# Mutating a minibinder against a TlpA family protein disulfide reductase

The target was a TlpA family protein disulfide reductase from Sphingomonadales.

Target sequence: MLASPVLAKPPKVGQPAPPFSAKLLDGTKISSADLAGKVVIINFWATWCAPCREEMPLLGTWMKVNGPNGLMIIAVTQEMGLPLAKLKKVTDPIGLPISNSFRGNYADLGGVPTNYVIDRGGVLRYAKAGAFTIEQLNALLLPLLNTPAPASAMSPATAP

Starting binder sequence: MSLLKKFEKYYKKVKKKAAKSGSKEDKQLAKNTKKNLKFFRKLDKKVWSPFDDDDDSKKKKKR

Modelled complex:
């Protein structure tokens, strides 16, 4: 029996990822349940963050290439009052789903960018501040994408 | 080094490794990297131009 503060603790690599929900800039609502069976990246970023701006096009290419293979990336901004039209001029070419309305026991880990990676079984496999290198991203994501979802987490072509 | 040059350098490395090993895993990595680089080349300059201009006359104040 867990003592008491498990729900208050930051998410821990190797454990089930906390549930979450997000509303994308296009109004789409996505929950962790909707993404069952997919590899999910939750990326925290800010417009003033030069490493974020460098990393995001890389993440966008991964989303375009591997989205059909079960990769989902949600880029979360905590900045308020950002001009949506200006954001869309960046995010549409990049191809990253952007959320400014995220709920879940996830936070930046002392800075941006912060990336969380969740495997197809809903287990957190990565939780760190700092931008991915190309090598890190490939080494982490390809094995996760190649691992089949557990039967209980299998999704059809889209979220239920 | 620019991210594009890093990406191209990385692709050369993984392509060479795949040719040498012939393994399914290395071939998949090289193929996936090639596809990613193709899209990344298309996005490099244009992606950041709205922020580089810092002149979004459309509702600039809304932000």
């Amino acid at each position: 029996m867990l003592a008491s503060p498990v729900l208050a603790k930051p998410p821990k690599v190797g454990q089930p990822a906390p549930p979450f929900s997000a509303k994308l800039l296009d109004g789409t609502k996505i929950s962790s349940a909707d993404l069952a069976g997919k590899v999910v990246i939750i990326n925290f970023w800010a417009t003033w963050c030069a490493p974020c701006r460098e990393e995001m096009p890389l993440l966008g290419t991964w989303m375009k290439v591997n989205g059909p293979n079960g990769l989902m990336i949600i880029a979360v901004t905590q900045e308020m009052g950002l001009p949506l039209a200006k954001l869309k001029k960046v995010t549409d070419p990049i191809g990253l789903p952007i959320s400014n309305s995220f709920r879940g026991n996830y936070a930046d880990l002392g800075g941006v960018p912060t990336n969380y990676v969740i495997d197809r079984g809903g287990v957190l496999r990565y939780a760190k501040a700092g931008a991915f290198t190309i090598e890190q991203l490939n080494a982490l994501l390809l094995p996760l994408l190649n691992t089949p979802a557990p039967a209980s987490a299998m999704s059809p072509a889209t979220a239920p | 080094m620019s991210l594009l040059k890093k990406f191209e350098k990385y692709y050369k490395k993984v392509k060479k490794k795949a040719a040498k090993s012939g393994s399914k895993e290395d071939k998949q990595l090289a193929k996936n990297t090639k596809k990613n680089l193709k899209f990344f080349r298309k996005l490099d300059k244009k992606v950041w131009s709205p922020f580089d201009d810092d002149d979004d006359s459309k509702k600039k104040k809304k932000r």

None of these binders was made or assayed, and all structures and binding outcomes were computed.

## 1. F39->N/L43->A/D54->Y

In the binder's second helix, F39 lay against target T61, K64 and V65, and L43 against P93. Binder D54, in a loop, grazed target K86. The short version for this candidate was that much worse binding was predicted. It could not be placed reliably on the target. Losing hydrophobic surface at 39 and 43 was a plausible cause, although the mutations were not separated.

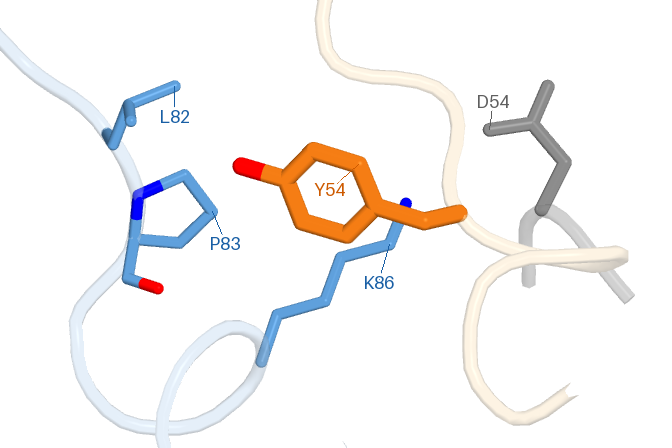
D54->Y near target L82, P83 and K86, with the old side chain in gray, the new one in orange and target residues in blue. The close-ups each come from a single predicted structure, whose polar contacts are dashed; only those that persist from model to model count as bonds in the text.

## 2. R63->Q

R63, the binder's last residue, had no lasting contact with the target. The R63->Q variant showed essentially unchanged predicted binding and was not kept. Glutamine also stayed clear. Elsewhere, binder L3 reached target L58 and the backbone of binder F51 hydrogen-bonded to target R53, without evident benefit.

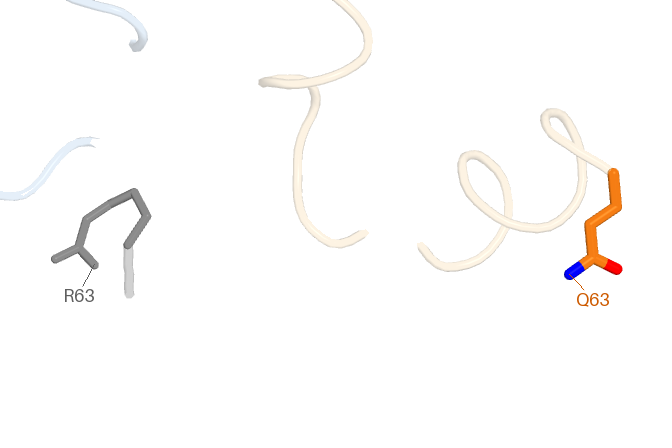
R63->Q, with no target residue near enough to draw.

## 3. P50->W

P50, in the binder's third helix, rested on target V90. What P50->W did to predicted binding, relative to the starting design, was reduce it. Tryptophan spread across target K89, V90 and P93, but binder N36 lost its hydrogen bonds to target T61 and the W62 backbone, and binder W48 lost its bond to the target R53 backbone. The bulky ring may have shifted the binder's seating.

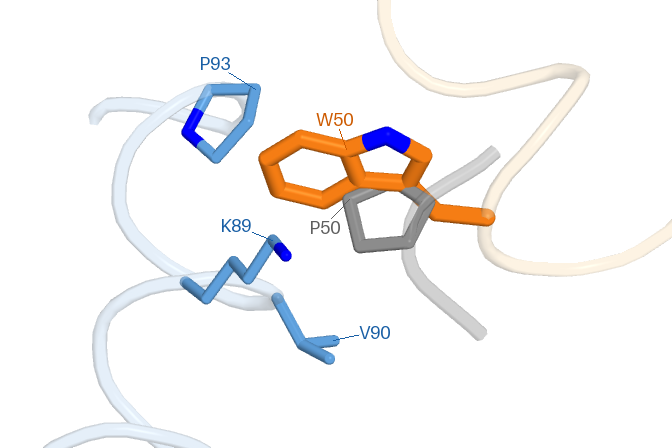
P50->W beside target K89, V90 and P93.

## 4. L3->I

L3, in the binder's first helix, touched target I134. In the model, L3->I rendered the binder neither more nor less potent at binding, and it was set aside. Isoleucine leaned on target E54 and L58 instead, apparently trading one small patch for an equivalent one.

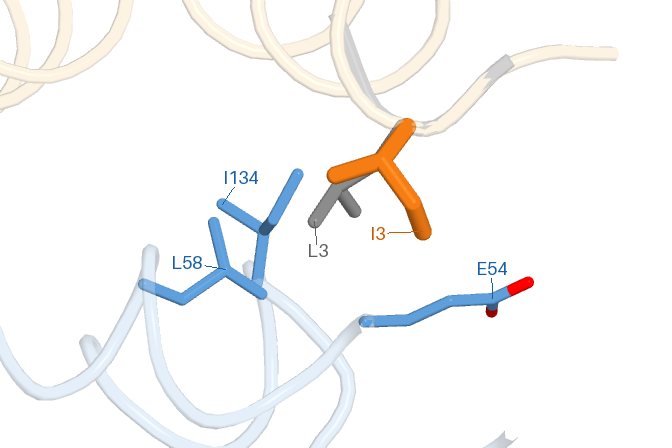
L3->I among target E54, L58 and I134.

## 5. R63->H

This candidate changed the binder's terminal arginine, which had no steady partner on the target. The R63->H variant was predicted to bind about equally and was not kept. Histidine, like glutamine, found no partner, suggesting that this position lay outside the interface.

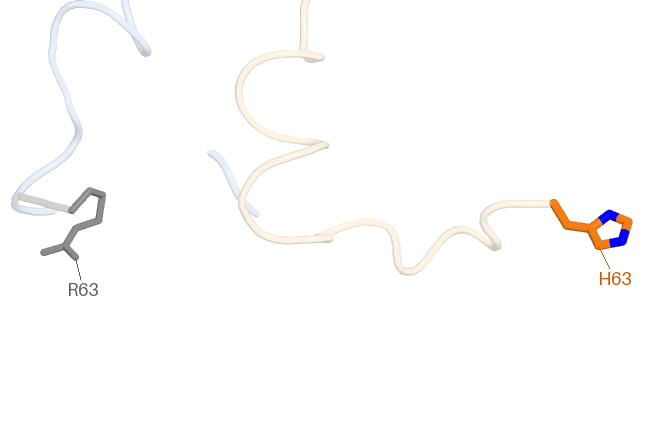
R63->H, with no target residue within drawing range.

## 6. L43->I

Binder L43, in the second helix, sat against target P93. L43->I was predicted to favor binding, and this candidate became the best design so far. Isoleucine met target P57 instead. The isomers are similarly hydrophobic, so the gain probably came from shape: branching nearer the backbone may have fitted this helical surface more closely.

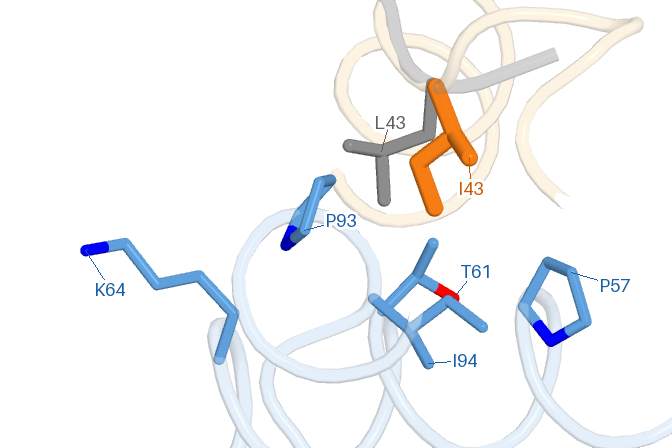
L43->I amid target P57, T61, K64, P93 and I94.

## 7. K58->F

K58, in the binder's tail, did not engage the target. The short version for K58->F was likely no change in predicted binding, so only L43->I was carried forward. Phenylalanine also made no persistent contact, and presumably had no surface to bury itself against.

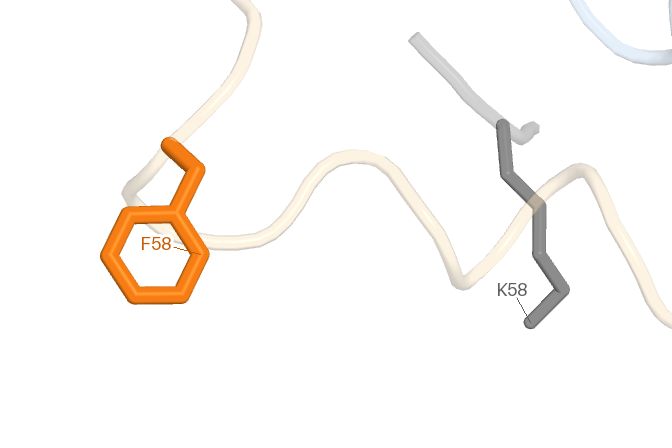
K58->F, with no target residue close enough to appear.

## 8. K13->R

Binder K13, in the first helix, had formed a salt bridge with target E135 at the start, but had no steady contact in the best design so far. The K13->R variant showed about the same computed binding and was not adopted. Arginine restored the bridge. Exposed ion pairs compete with water, which may explain why it added so little.

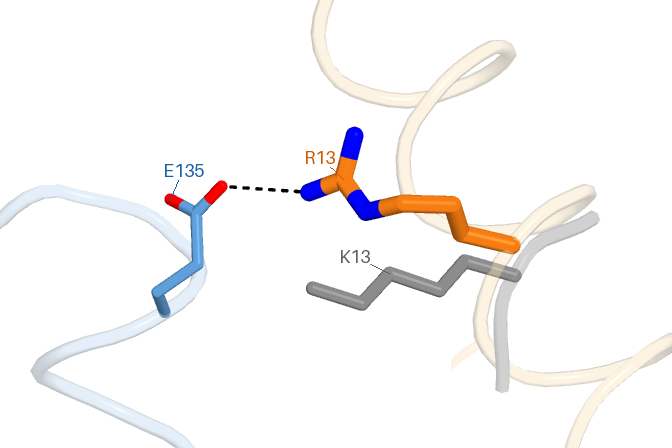
K13->R opposite target E135.

## 9. Y10->L/N32->Q/D52->R

Binder Y10, in the first helix, covered target I134, E135 and N138. Binder N32, in the second, touched target W62 and L142 and hydrogen-bonded to N66. Binder D52, in the third, formed a salt bridge with target R53. Together, the mutations sharply reduced predicted binding. No trustworthy bound arrangement emerged. Placing arginine opposite target R53 was an obvious suspect, but the lost aromatic ring or lengthened amide could also have contributed.

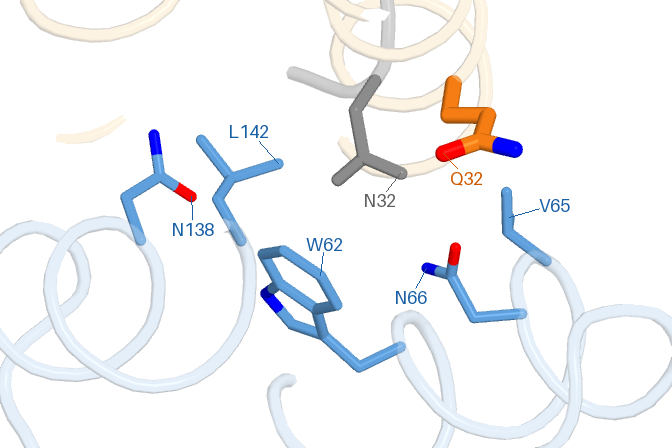
N32->Q near target W62, V65, N66, N138 and L142.

## 10. P50->L

Binder P50 now touched target K86 and V90, and its backbone hydrogen-bonded to K86. P50->L rendered the binder less potent in the prediction and was dropped. Leucine reached only target K89. Binder W48 traded target I94 for L87, binder F51 left target V90 for P83 and a backbone bond to K86, and binder N36 lost its bond to target T61. Proline's compact, rigid ring had probably helped position its aromatic neighbors.

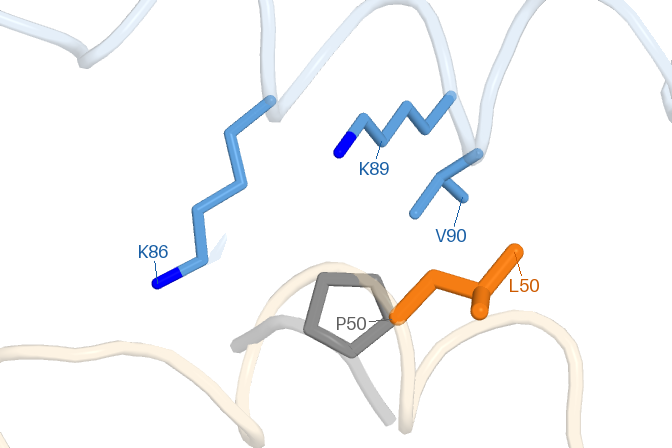
P50->L beside target K86, K89 and V90.

## 11. D54->E

Binder D54, in the loop after the third helix, had no stable contact at this stage. The D54->E variant was expected to bind about as well as the best design so far and was not retained. The longer acid merely brushed target K86, seemingly too lightly to matter.

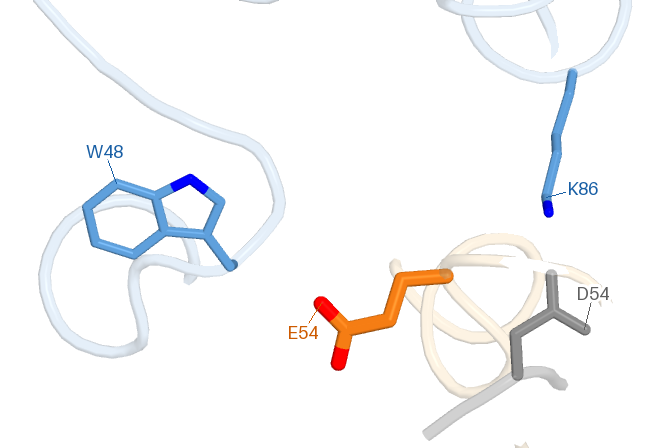
D54->E near the target's W48 and K86.

## 12. L3->M/F7->H/F51->W

In the binder's first helix, L3 touched target E54 and I134, and F7 touched L58 and I134. In its third, F51 lay against target T47, K86, L87 and V90. The combination favored predicted binding and, added to L43->I, became the best design so far.

Binder M3 and H7 each kept only target I134. Binder W51 left target V90 but held T47, K86 and L87, extended to L82 and P83, and formed a backbone hydrogen bond to K86. Binder P50 gained target K89, while binder N36 lost its contact with target T61 and its bond to the W62 backbone. The broader indole may have filled its site better, although no mutation could be credited alone.

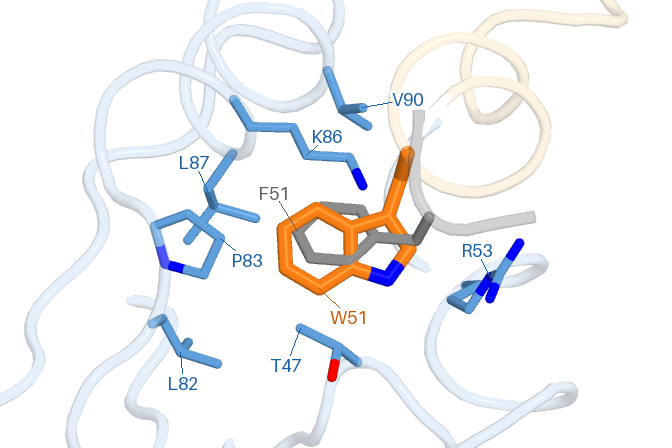
F51->W surrounded by target T47, R53, L82, P83, K86, L87 and V90.

## 13. K13->R/D44->Y/K58->F

Binder K13, D44 in the second helix and K58 all lacked steady target contacts. The short version for this candidate was weaker predicted binding, and it was discarded. Binder R13 again bridged to target E135, Y44 skimmed target E54 and F58 stayed free, while binder V47 lost target P93. Because K13->R and K58->F had each been neutral in an earlier background, suspicion fell on D44->Y, though it was never tried alone.

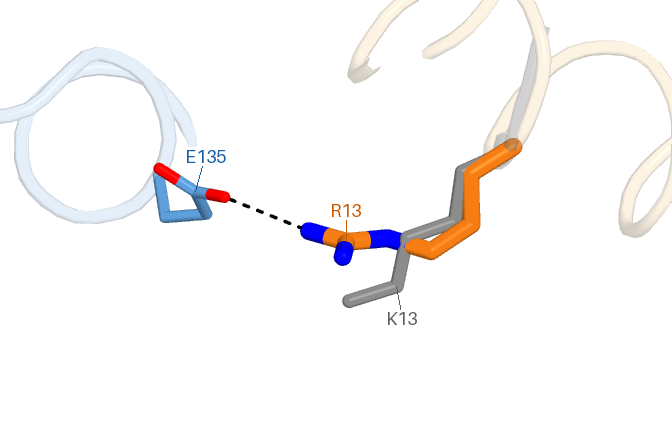
K13->R facing target E135.

## 14. L29->W/F39->N/P50->W

Binder L29, in the second helix, met target N138 and L142. Binder F39 covered target T61, K64 and V65, and binder P50 touched target K89 and V90. This variant showed far poorer predicted binding and was rejected. Its position on the target could not be established. P50->W had already been unfavorable alone, and F39->N had appeared in a similar collapse, so the effect of L29->W remained unknown.

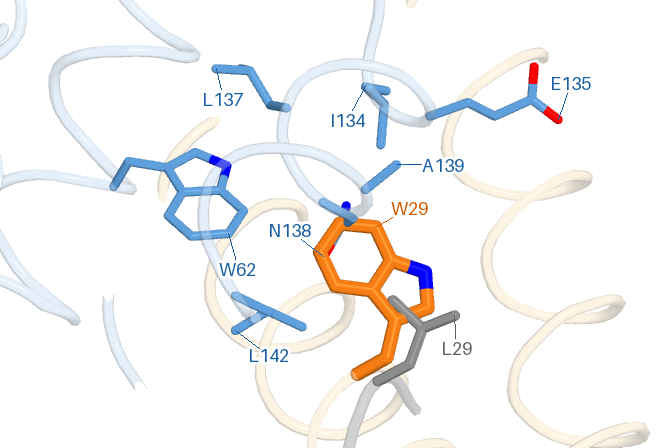
L29->W, overlaid on the earlier design's pose, near target W62, I134, E135, N138 and L142.

## 15. P50->M

Binder P50 still nestled against target K89 and V90. What P50->M did to modelled binding was reduce it greatly, so proline stayed. Methionine only grazed V90. Binder N36, I43 and W51 picked up target T61, I94 and V90, respectively, but binder Q28 lost its hydrogen bond to target N146, and binder N32 left target W62 and L142. As with tryptophan and leucine, replacing proline seemed to disturb the fit well beyond the mutated site.

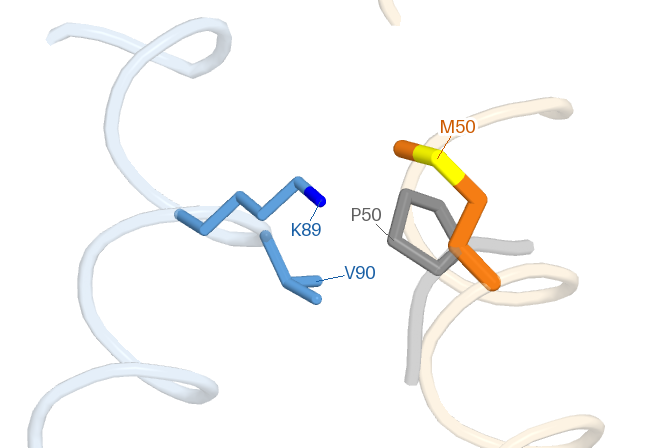
P50->M beside target K89 and V90.

## 16. F39->V/F40->H/K58->F

In the binder's second helix, F39 lay on target T61, K64 and V65, and F40 on P57, L58 and T61. Binder K58 was unengaged. These mutations rendered the binder more potent in the prediction, and the candidate became the best design so far.

Binder V39 and H40 kept their predecessors' partners, and H40 added a backbone hydrogen bond to target T61. Binder M3 gained target L58 and E54, including a backbone bond to the latter. Binder Q28, L29 and N32 lost target N146, L142 and W62, respectively. With F58 still making no contact, the smaller side chains at 39 and 40 probably let the helices settle more favorably, though their contributions were not separated.

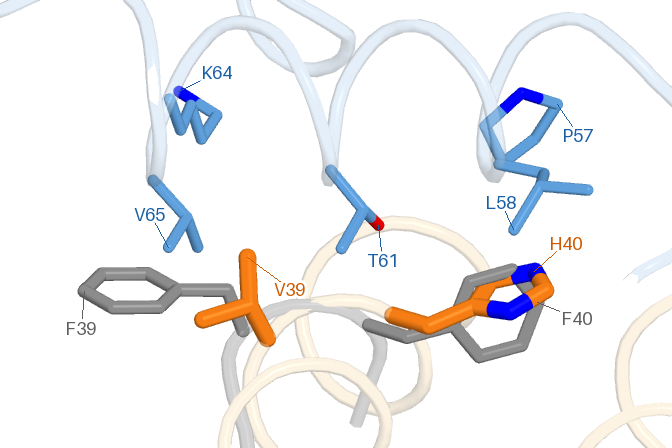
F40->H and F39->V against target P57, L58, T61, K64 and V65.

## 17. M3->E/V47->I/D54->E

Binder M3 touched target E54, L58 and I134, with a backbone hydrogen bond to E54. Binder V47, in the third helix, touched target I94, and binder D54 was free. The variant was predicted to bind worse and was not kept.

Binder E3 lost the hydrophobic partners and sat close to the like-charged target E54. Binder I47 added target P93, and the binder's new E54 remained free. Binder Q28 and N36 regained target N146 and W62, but binder H40 lost target P57 and L58, and binder I43 lost target K64. Repulsion and lost packing at position 3 offered the likeliest explanation, although V47->I could not be excluded.

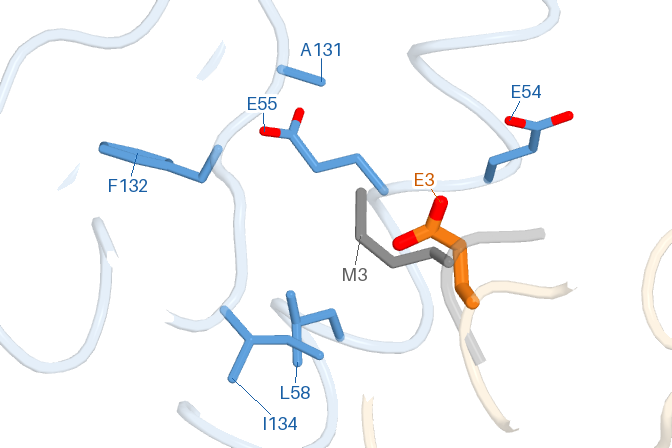
M3->E near target E54, E55, L58, F132 and I134.

## The resulting design

Candidate 16 was the best overall, carrying L3->M/F7->H/F39->V/F40->H/L43->I/F51->W/K58->F. Its interface was modelled with confidence, and its predicted binding was far better than that of the starting design.

Final binder sequence: MSMLKKHEKYYKKVKKKAAKSGSKEDKQLAKNTKKNLKVHRKIDKKVWSPWDDDDDSFKKKKR

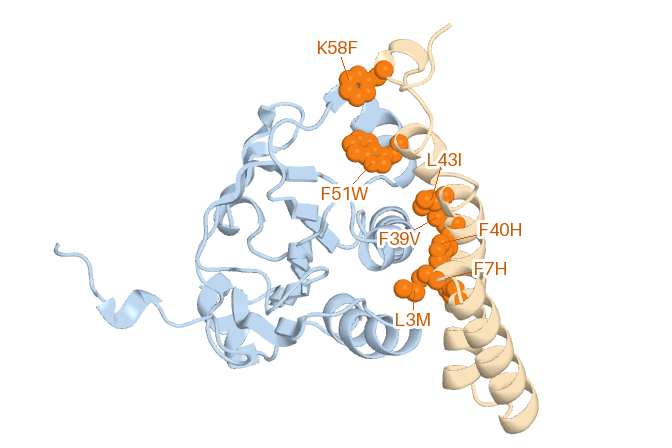
The final complex, with the target in pale blue, the binder in pale orange and side chains that differ from the start as orange spheres.

## What the target asked of a binder

The predictions favored close, largely nonpolar packing from all three binder helices. In the first, position 3 suited an uncharged hydrophobic side chain near target E54, L58 and I134, while the rings of binder H7 and Y10 also covered I134. In the second, the favored design placed compact V39, H40 and branched I43 along target P57, L58, T61, K64 and V65, supported by binder L29, K35 and N36.

In the third helix, the predictions favored proline at 50 over every replacement tried, flanked by large aromatics. Binder W48 lay against target W45, R53, M56, V90 and I94, and binder W51 against target T47, P83, K86 and L87. Binder V47 added packing on target I94, and binder D52 supplied an acid for target R53.

The clearest change to avoid was replacing binder P50. An acid at 3, tyrosine at 44, asparagine at 39, alanine at 43 and arginine at 52 also appeared in disfavored candidates, but only alongside other mutations. Single changes at binder positions 13, 54, 58 and 63 left predicted binding about the same, even when one restored a salt bridge.